Engineer: What surface of the target does this nanobody cover?

Analyst: The target is a MoaD/ThiS family protein from the Asgard group. The binder covers the end of a strand, the loop after it, one side of a helix and a lysine in another loop. The structures and binding changes all come from computation, and none is measured.

Engineer: Here are the sequences, each numbered sequentially rather than by an antibody scheme.

Target: MNIFIHCFGQVRTITNEAKLSIDVPEGSSITQAIDIFVKKFGEELEKLLYREGKLRDFYSIQIDRNNVRNDELSDTKVEMDQTISIIPFVSGG

Starting binder: QVQLQESGGGLVQPGGSLRLSCAASGSDLSLAILGWYRQPPGKQREWVATIFIDDSANYADSVKGRFAISRDNAKNTVYLQMNDLKPEDTAVYYCNAFLDERSSWGQGTQVTVSS

Structure prediction before any mutation:
Amino acid sequence: MNIFIHCFGQVRTITNEAKLSIDVPEGSSITQAIDIFVKKFGEELEKLLYREGKLRDFYSIQIDRNNVRNDELSDTKVEMDQTISIIPFVSGG
Amino acid sequence: QVQLQESGGGLVQPGGSLRLSCAASGSDLSLAILGWYRQPPGKQREWVATIFIDDSANYADSVKGRFAISRDNAKNTVYLQMNDLKPEDTAVYYCNAFLDERSSWGQGTQVTVSS
Repeated sequence: MNIFIHCFGQVRTITNEAKLSIDVPEGSSITQAIDIFVKKFGEELEKLLYREGKLRDFYSIQIDRNNVRNDELSDTKVEMDQTISIIPFVSGG
Repeated sequence: QVQLQESGGGLVQPGGSLRLSCAASGSDLSLAILGWYRQPPGKQREWVATIFIDDSANYADSVKGRFAISRDNAKNTVYLQMNDLKPEDTAVYYCNAFLDERSSWGQGTQVTVSS
């Protein structure tokens, strides 16, 4: 199943793409889809996005521009051709 | 390349049970995300269940509570236990292995649920 990852900040620097297409198994949650994305790019991306195996608090996740609460990521399935946006919180500076 | 072979299909009455098996050769399934799909007569192939490397599993709403996916890494095999079968479960069932961003498919096994 095809999905897109919309990359910002240091995530974009690691992927060298603002938006990339990845294949994930059908039935994947947002958490499972992000884990597949992280494994594609290896330890550097893992350290950037995760702390103690969990997505760091200062990332906001969107599916097709709709915010998803971080405590709902594992219970929210991704559908074909949807875009997951991984958006770092920044406080201006 | 992963080569997949399904087995365990057959004719069963409504309310009955079947266990499908899918044996792999050519690669180690312990590193794969594994799934079952089905193609009902005259319809497109649809997703049934997925088991991840950590053994967490997700199911289509139509089978949740009735079907269970499992794996046996020592036998390089994935299973689908199907309970409380209904006529709408009639389909060719396919196993799928997702490894290195690629899917491999079996040839399918027929499940028929009929009085």

Is the variant with phenylalanine 98 to tryptophan and glutamate 101 to serine, both in CDR3, predicted to be the better binder?

Analyst: Yes, predicted better, so it becomes the parent sequence. Phe98 lies against the target's Asp23, Val24 and Pro25. Tryptophan, larger and with a ring NH, hydrogen-bonds to Asp23 and also reaches Ile36. Ser101 touches Asp23 but gives up a salt bridge to the target's Lys40. The mutations come together, so neither gets sole credit.

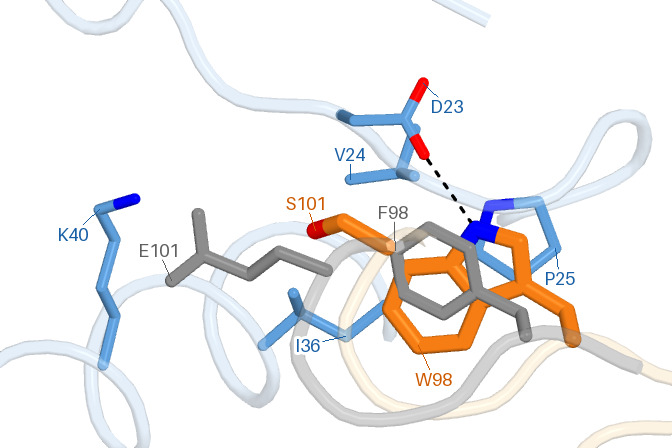
Phenylalanine 98 to tryptophan and glutamate 101 to serine near Asp23, Pro25, Ile36 and Lys40, with old side chains gray, new ones orange and target residues blue. These views use one predicted model apiece and draw its polar contacts as dashes; the text follows the consensus of the predictions, so the two can differ.

Engineer: I'm deciding whether to order isoleucine 33 to tryptophan, in CDR1. Should it bind better or worse than the parent sequence?

Analyst: Much worse; predicted binding drops sharply. Ile33 rests on the target's Pro25, whereas the variant has no reliable docked position. The large ring probably doesn't fit there.

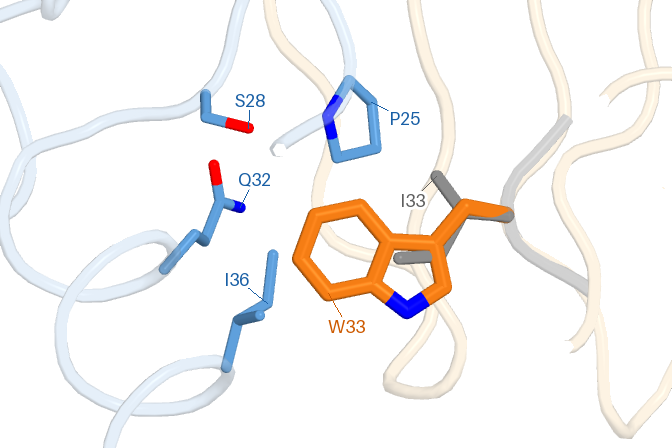
Isoleucine 33 to tryptophan, near the target's Pro25, Gln32 and Ile36.

Engineer: What's the predicted effect of serine 101 to arginine?

Analyst: Negative. Serine touches the target's Asp23, while arginine brings a positive charge close to the target's Lys40, where repulsion is likely. The binder's Trp98 also loses its hydrogen bond to Asp23 and its contact with Val24.

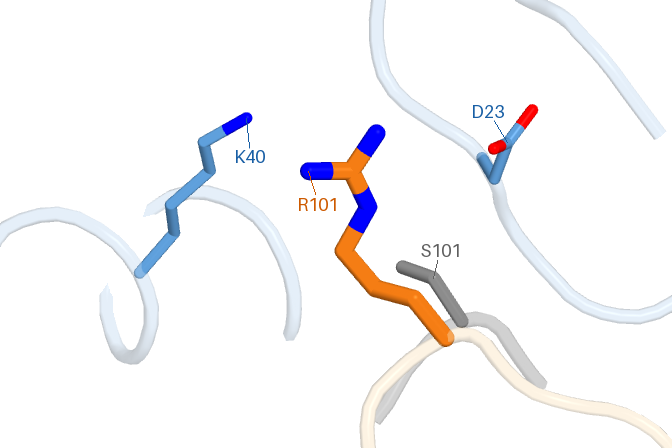
Serine 101 to arginine, with the target's Asp23 and Lys40.

Engineer: Does phenylalanine 52 to leucine, in CDR2, with tryptophan 98 to valine give a better predicted binder?

Analyst: No, predicted far worse. In the parent sequence, Phe52 covers the target's Ser28 and Gln32, and Trp98 spans from Asp23 to Ile36. With both rings replaced by smaller side chains, the complex cannot be modelled convincingly. Either loss could be responsible.

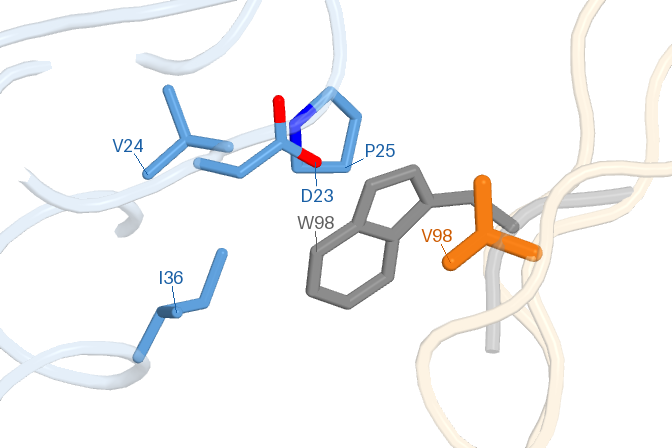
Tryptophan 98 to valine, laid onto the parent sequence's pose near the target's Asp23, Val24, Pro25 and Ile36.

Engineer: Would threonine 50 to glycine with serine 56 to valine, both in CDR2, bind better or worse?

Analyst: Far worse, by prediction. Thr50 hydrogen-bonds to the target's Glu26 backbone, and Ser56 to its Gln32. Neither replacement has a hydroxyl: Gly50 makes no lasting contact, and Val56 only grazes Gln32. Losing those bonds plausibly explains the drop.

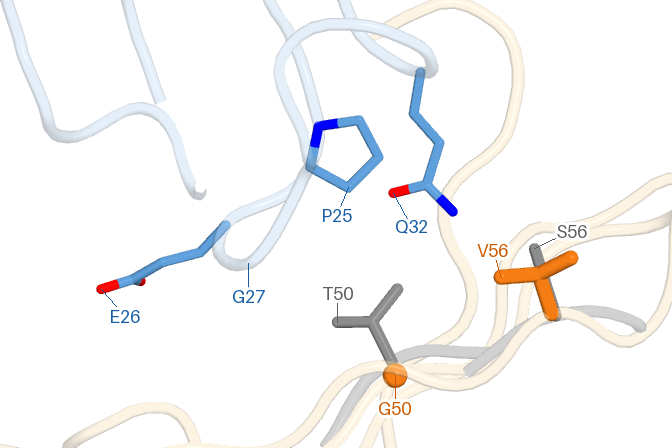
Threonine 50 to glycine and serine 56 to valine, near the target's Glu26, Gly27 and Gln32.

Engineer: What does alanine 32 to serine, in the binder's CDR1, do to predicted binding?

Analyst: The effect is positive, and the parent sequence now carries Ser32. Neither residue touches the target consistently, so the contacts don't explain the gain.

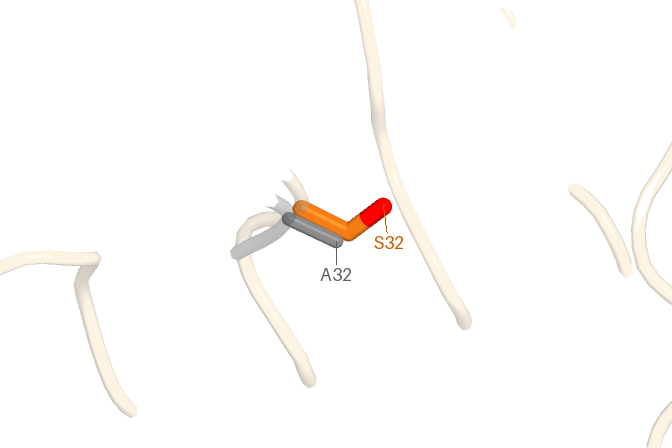
Alanine 32 to serine, with no target residue close enough to be drawn.

Engineer: Take isoleucine 33 to valine, threonine 50 to asparagine, isoleucine 53 to proline and serine 101 to glutamate together. Is that predicted better?

Analyst: Yes, predicted better, and all four carry forward. Val33 keeps the contact with the target's Pro25, and Asn50 keeps the bond to its Glu26 backbone. Position 53, in CDR2, has no steady contact either way. Glu101 still touches Asp23, adds a hydrogen bond to its backbone and restores the Lys40 salt bridge.

Elsewhere, the binder's Asn58 settles against Gly27, while its Phe52 leaves Ser28 and its Ser56 stops bonding to Gln32. Glutamate suits the nearby lysine, but this round can't apportion the gain.

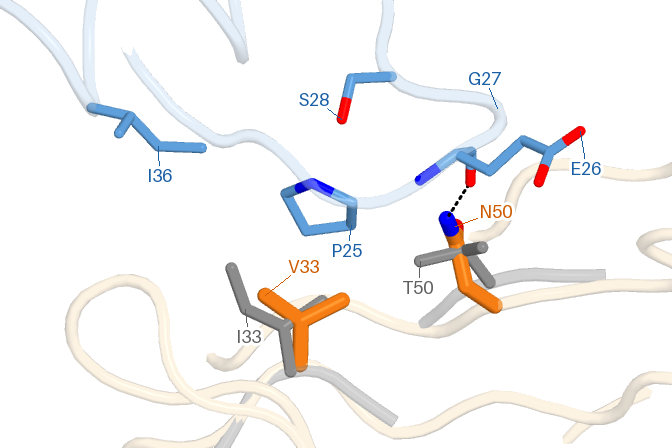
Threonine 50 to asparagine and isoleucine 33 to valine, near the target's Pro25, Glu26 and Gly27.

Engineer: Suppose I order valine 33 to glycine, asparagine 58 to aspartate, tyrosine 59 to leucine and glutamate 101 to leucine in one variant. Better or worse?

Analyst: Much worse; predicted binding falls steeply, with no trustworthy placement on the target. Glycine removes the side chain that meets Pro25, and Leu101 cannot form a salt bridge with Lys40. In CDR2, aspartate replaces the amide that bonds to the target's Gln32. Tyr59 binds the target's Lys77 through its own backbone, which leucine could in principle preserve. No single culprit can be identified.

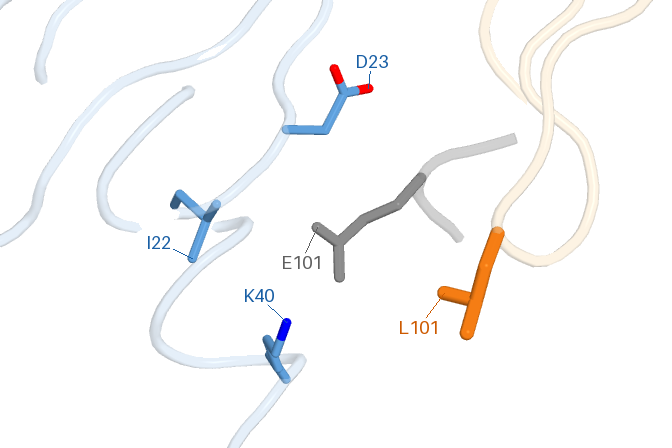
Glutamate 101 to leucine, laid onto the parent sequence's pose near the target's Ile22, Asp23 and Lys40.

Engineer: What's the predicted effect of tryptophan 98 to isoleucine?

Analyst: Negative, and strongly so. Isoleucine retains only the target's Pro25, losing Val24, Ile36 and the hydrogen bond to Asp23. The binder's Glu101 also lets go of Asp23. Being hydrophobic seems insufficient here without the ring's reach or its NH.

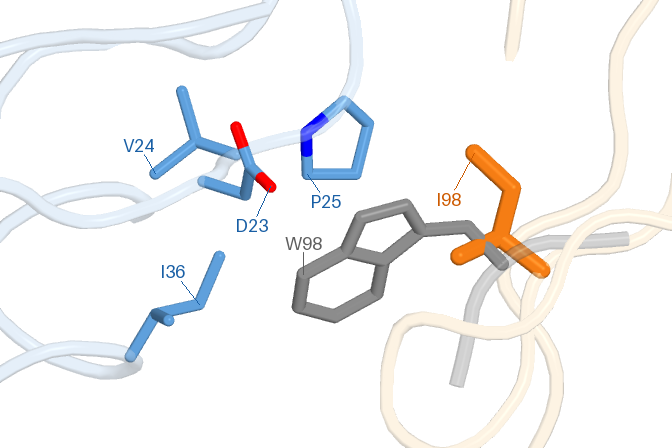
Tryptophan 98 to isoleucine, with the target's Asp23, Val24, Pro25 and Ile36.

Engineer: Is valine 33 to isoleucine, the starting residue, predicted to give a better binder?

Analyst: No, predicted worse. Both side chains meet the target's Pro25, but with isoleucine the binder's Glu101 loses its hydrogen bond to the Asp23 backbone. The extra carbon may nudge the binder out of position. This isolates valine as the preferred of the two in this parent sequence.

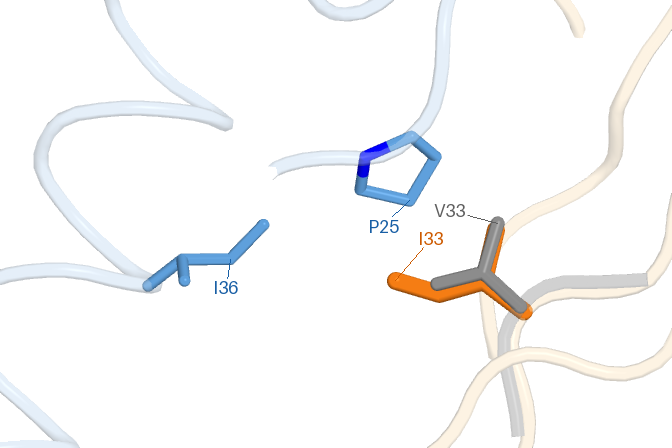
Valine 33 to isoleucine, beside the target's Pro25 and Ile36.

Engineer: Would a variant with valine 33 to phenylalanine, phenylalanine 52 to tyrosine, tyrosine 59 to tryptophan and glutamate 101 to aspartate bind better or worse?

Analyst: Far worse is the prediction, and how it would dock is unclear. Bulk is added where the parent sequence meets the target's Pro25, Gln32 and Lys77, and the acid that reaches Lys40 is shortened. Crowding at 33 would fit the earlier tryptophan result, but the other mutations may contribute.

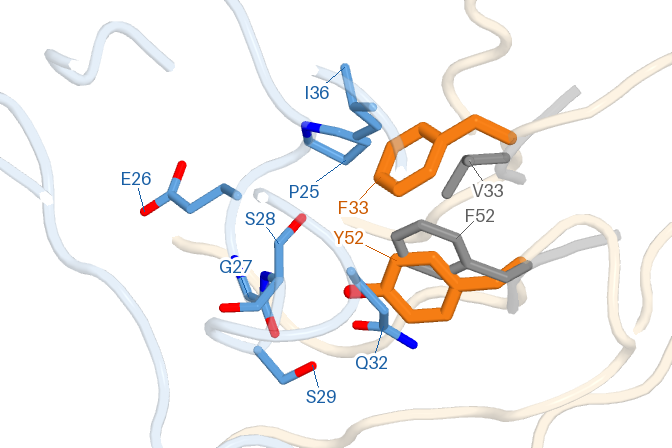
Phenylalanine 52 to tyrosine and valine 33 to phenylalanine, laid onto the parent sequence's pose near the target's Pro25, Ser28, Gln32 and Ile36.

Engineer: What's the predicted effect of combining asparagine 50 to serine, phenylalanine 52 to leucine, asparagine 58 to glutamine and glutamate 101 to glycine?

Analyst: Strongly negative. The original residues engage the target's Glu26 backbone, Gly27, Gln32, Asp23 and Lys40, and no dependable complex emerges without them. Serine and glutamine remain polar but differ in reach, leucine lacks the ring and glycine lacks the charge. Their separate costs are unknown.

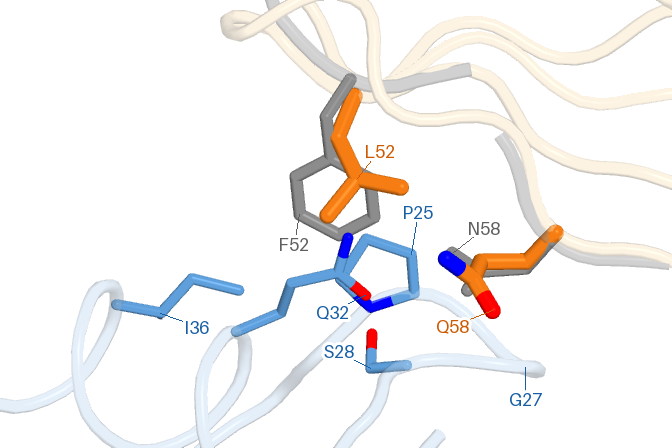
Phenylalanine 52 to leucine and asparagine 58 to glutamine, laid onto the parent sequence's pose near the target's Gly27, Ser28 and Gln32.

Engineer: Is phenylalanine 52 to asparagine, alone, predicted better?

Analyst: No, predicted far worse. Phe52 lies against the target's Gln32, and with asparagine the binding arrangement becomes uncertain. Although glutamine is polar, it seems better served here by a broad ring than by a small polar partner.

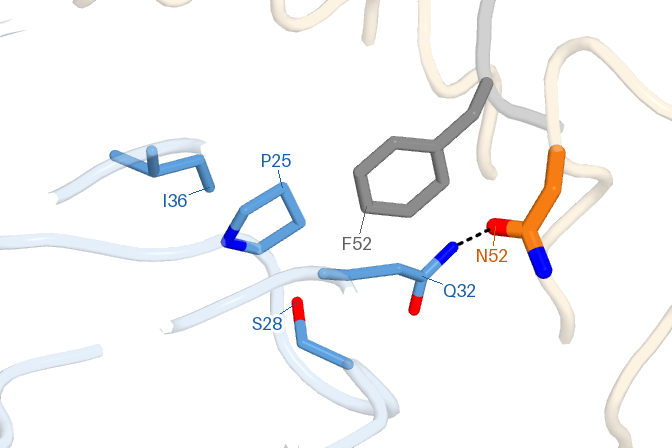
Phenylalanine 52 to asparagine, near the target's Pro25, Ser28 and Gln32.

Engineer: I'm weighing an order for phenylalanine 52 to glycine. Better or worse than the parent sequence?

Analyst: Much worse; predicted binding drops heavily. Glycine scarcely brushes the target's Gln32. The binder's Asn58 also loses contact with Gly27, and its Glu101 loses the bond to the Asp23 backbone. That suggests the ring steadies the wider interface.

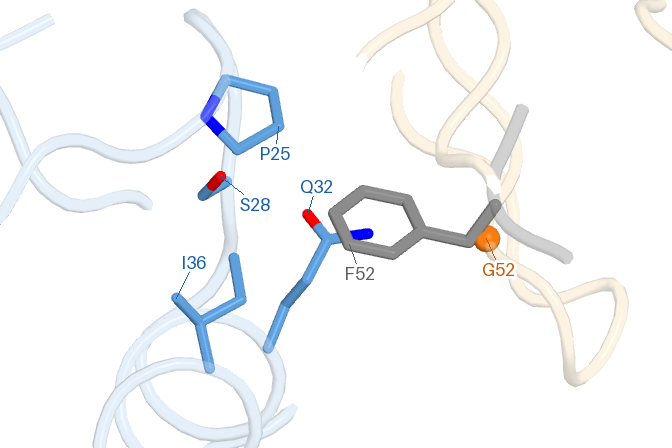
Phenylalanine 52 to glycine, near the target's Pro25, Ser28 and Gln32.

Engineer: What's the predicted effect of asparagine 58 to serine?

Analyst: Negative, by a wide margin. Asn58 sits against the target's Gly27 and hydrogen-bonds to Gln32. The shorter serine bonds to the Gly27 backbone instead. The binder's Phe52 regains Ser28 and its Ser56 bonds to Gln32 again, but these apparently don't replace the amide's direct link.

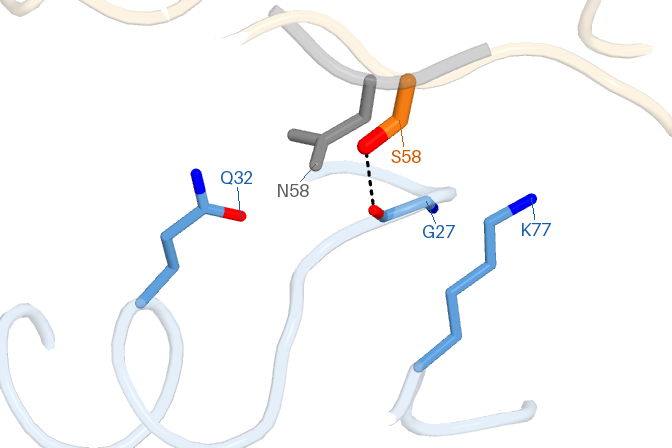
Asparagine 58 to serine, with the target's Gly27, Gln32 and Lys77.

Engineer: Is the variant with aspartate 28 to isoleucine, in CDR1, and tryptophan 98 to phenylalanine predicted to bind better?

Analyst: No, predicted worse. The binder's position 28 has no stable contact before or after. Phe98 still lies along the target's Asp23, Val24 and Pro25, but loses Ile36 and the hydrogen bond to Asp23. The binder's Glu101 now sits close to the like charge of Asp23. The ring swap is the likelier cause, though it isn't isolated.

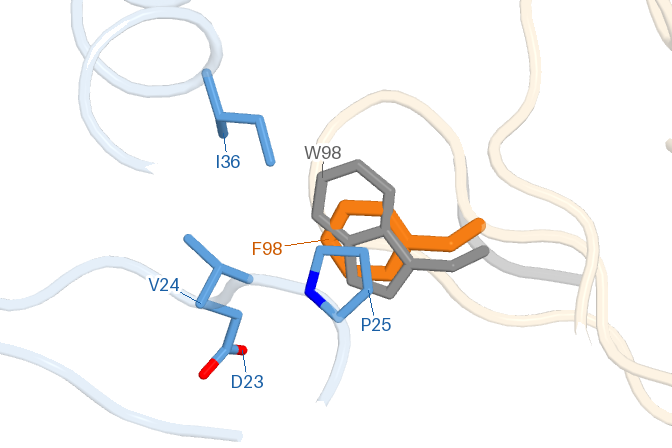
Tryptophan 98 to phenylalanine, with the target's Asp23, Val24, Pro25 and Ile36.

Engineer: Which design comes out best overall?

Analyst: The one from round seven, predicted to bind far better than the start, with a confidently modelled interface. It differs by Ser32, Val33, Asn50, Pro53 and Trp98, with Glu101 back as it began.

Final binder: QVQLQESGGGLVQPGGSLRLSCAASGSDLSLSVLGWYRQPPGKQREWVANIFPDDSANYADSVKGRFAISRDNAKNTVYLQMNDLKPEDTAVYYCNAWLDERSSWGQGTQVTVSS

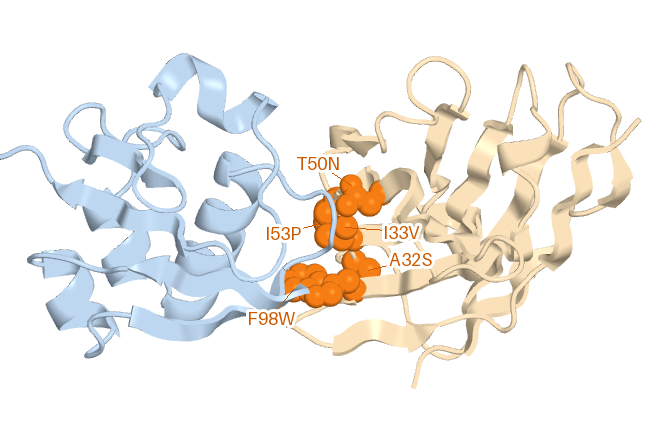
The whole final complex, with the target pale blue, the binder pale orange and side chains that differ from the start as orange spheres.

Engineer: So what does this target want from a binder?

Analyst: The predictions favor tryptophan at binder position 98, bonding to the target's Asp23 and covering Val24, Pro25 and Ile36, with compact valine at 33 against Pro25. They favor phenylalanine at 52 and asparagine at 58 around the target's Gln32. The best design also has a hydrogen-bond donor at 50 for the Glu26 backbone and glutamate at 101 for Lys40, though neither is tested alone.

The binder's framework contributes too, unmutated throughout: Tyr37 and Trp47 meet the target's Glu26, and Asp61 forms a salt bridge with Lys77, which the backbone of the binder's Tyr59 also holds.

The predictions argue against bulk at 33, arginine at 101, small or non-aromatic replacements at 52 and 98, and shortening Asn58 to serine.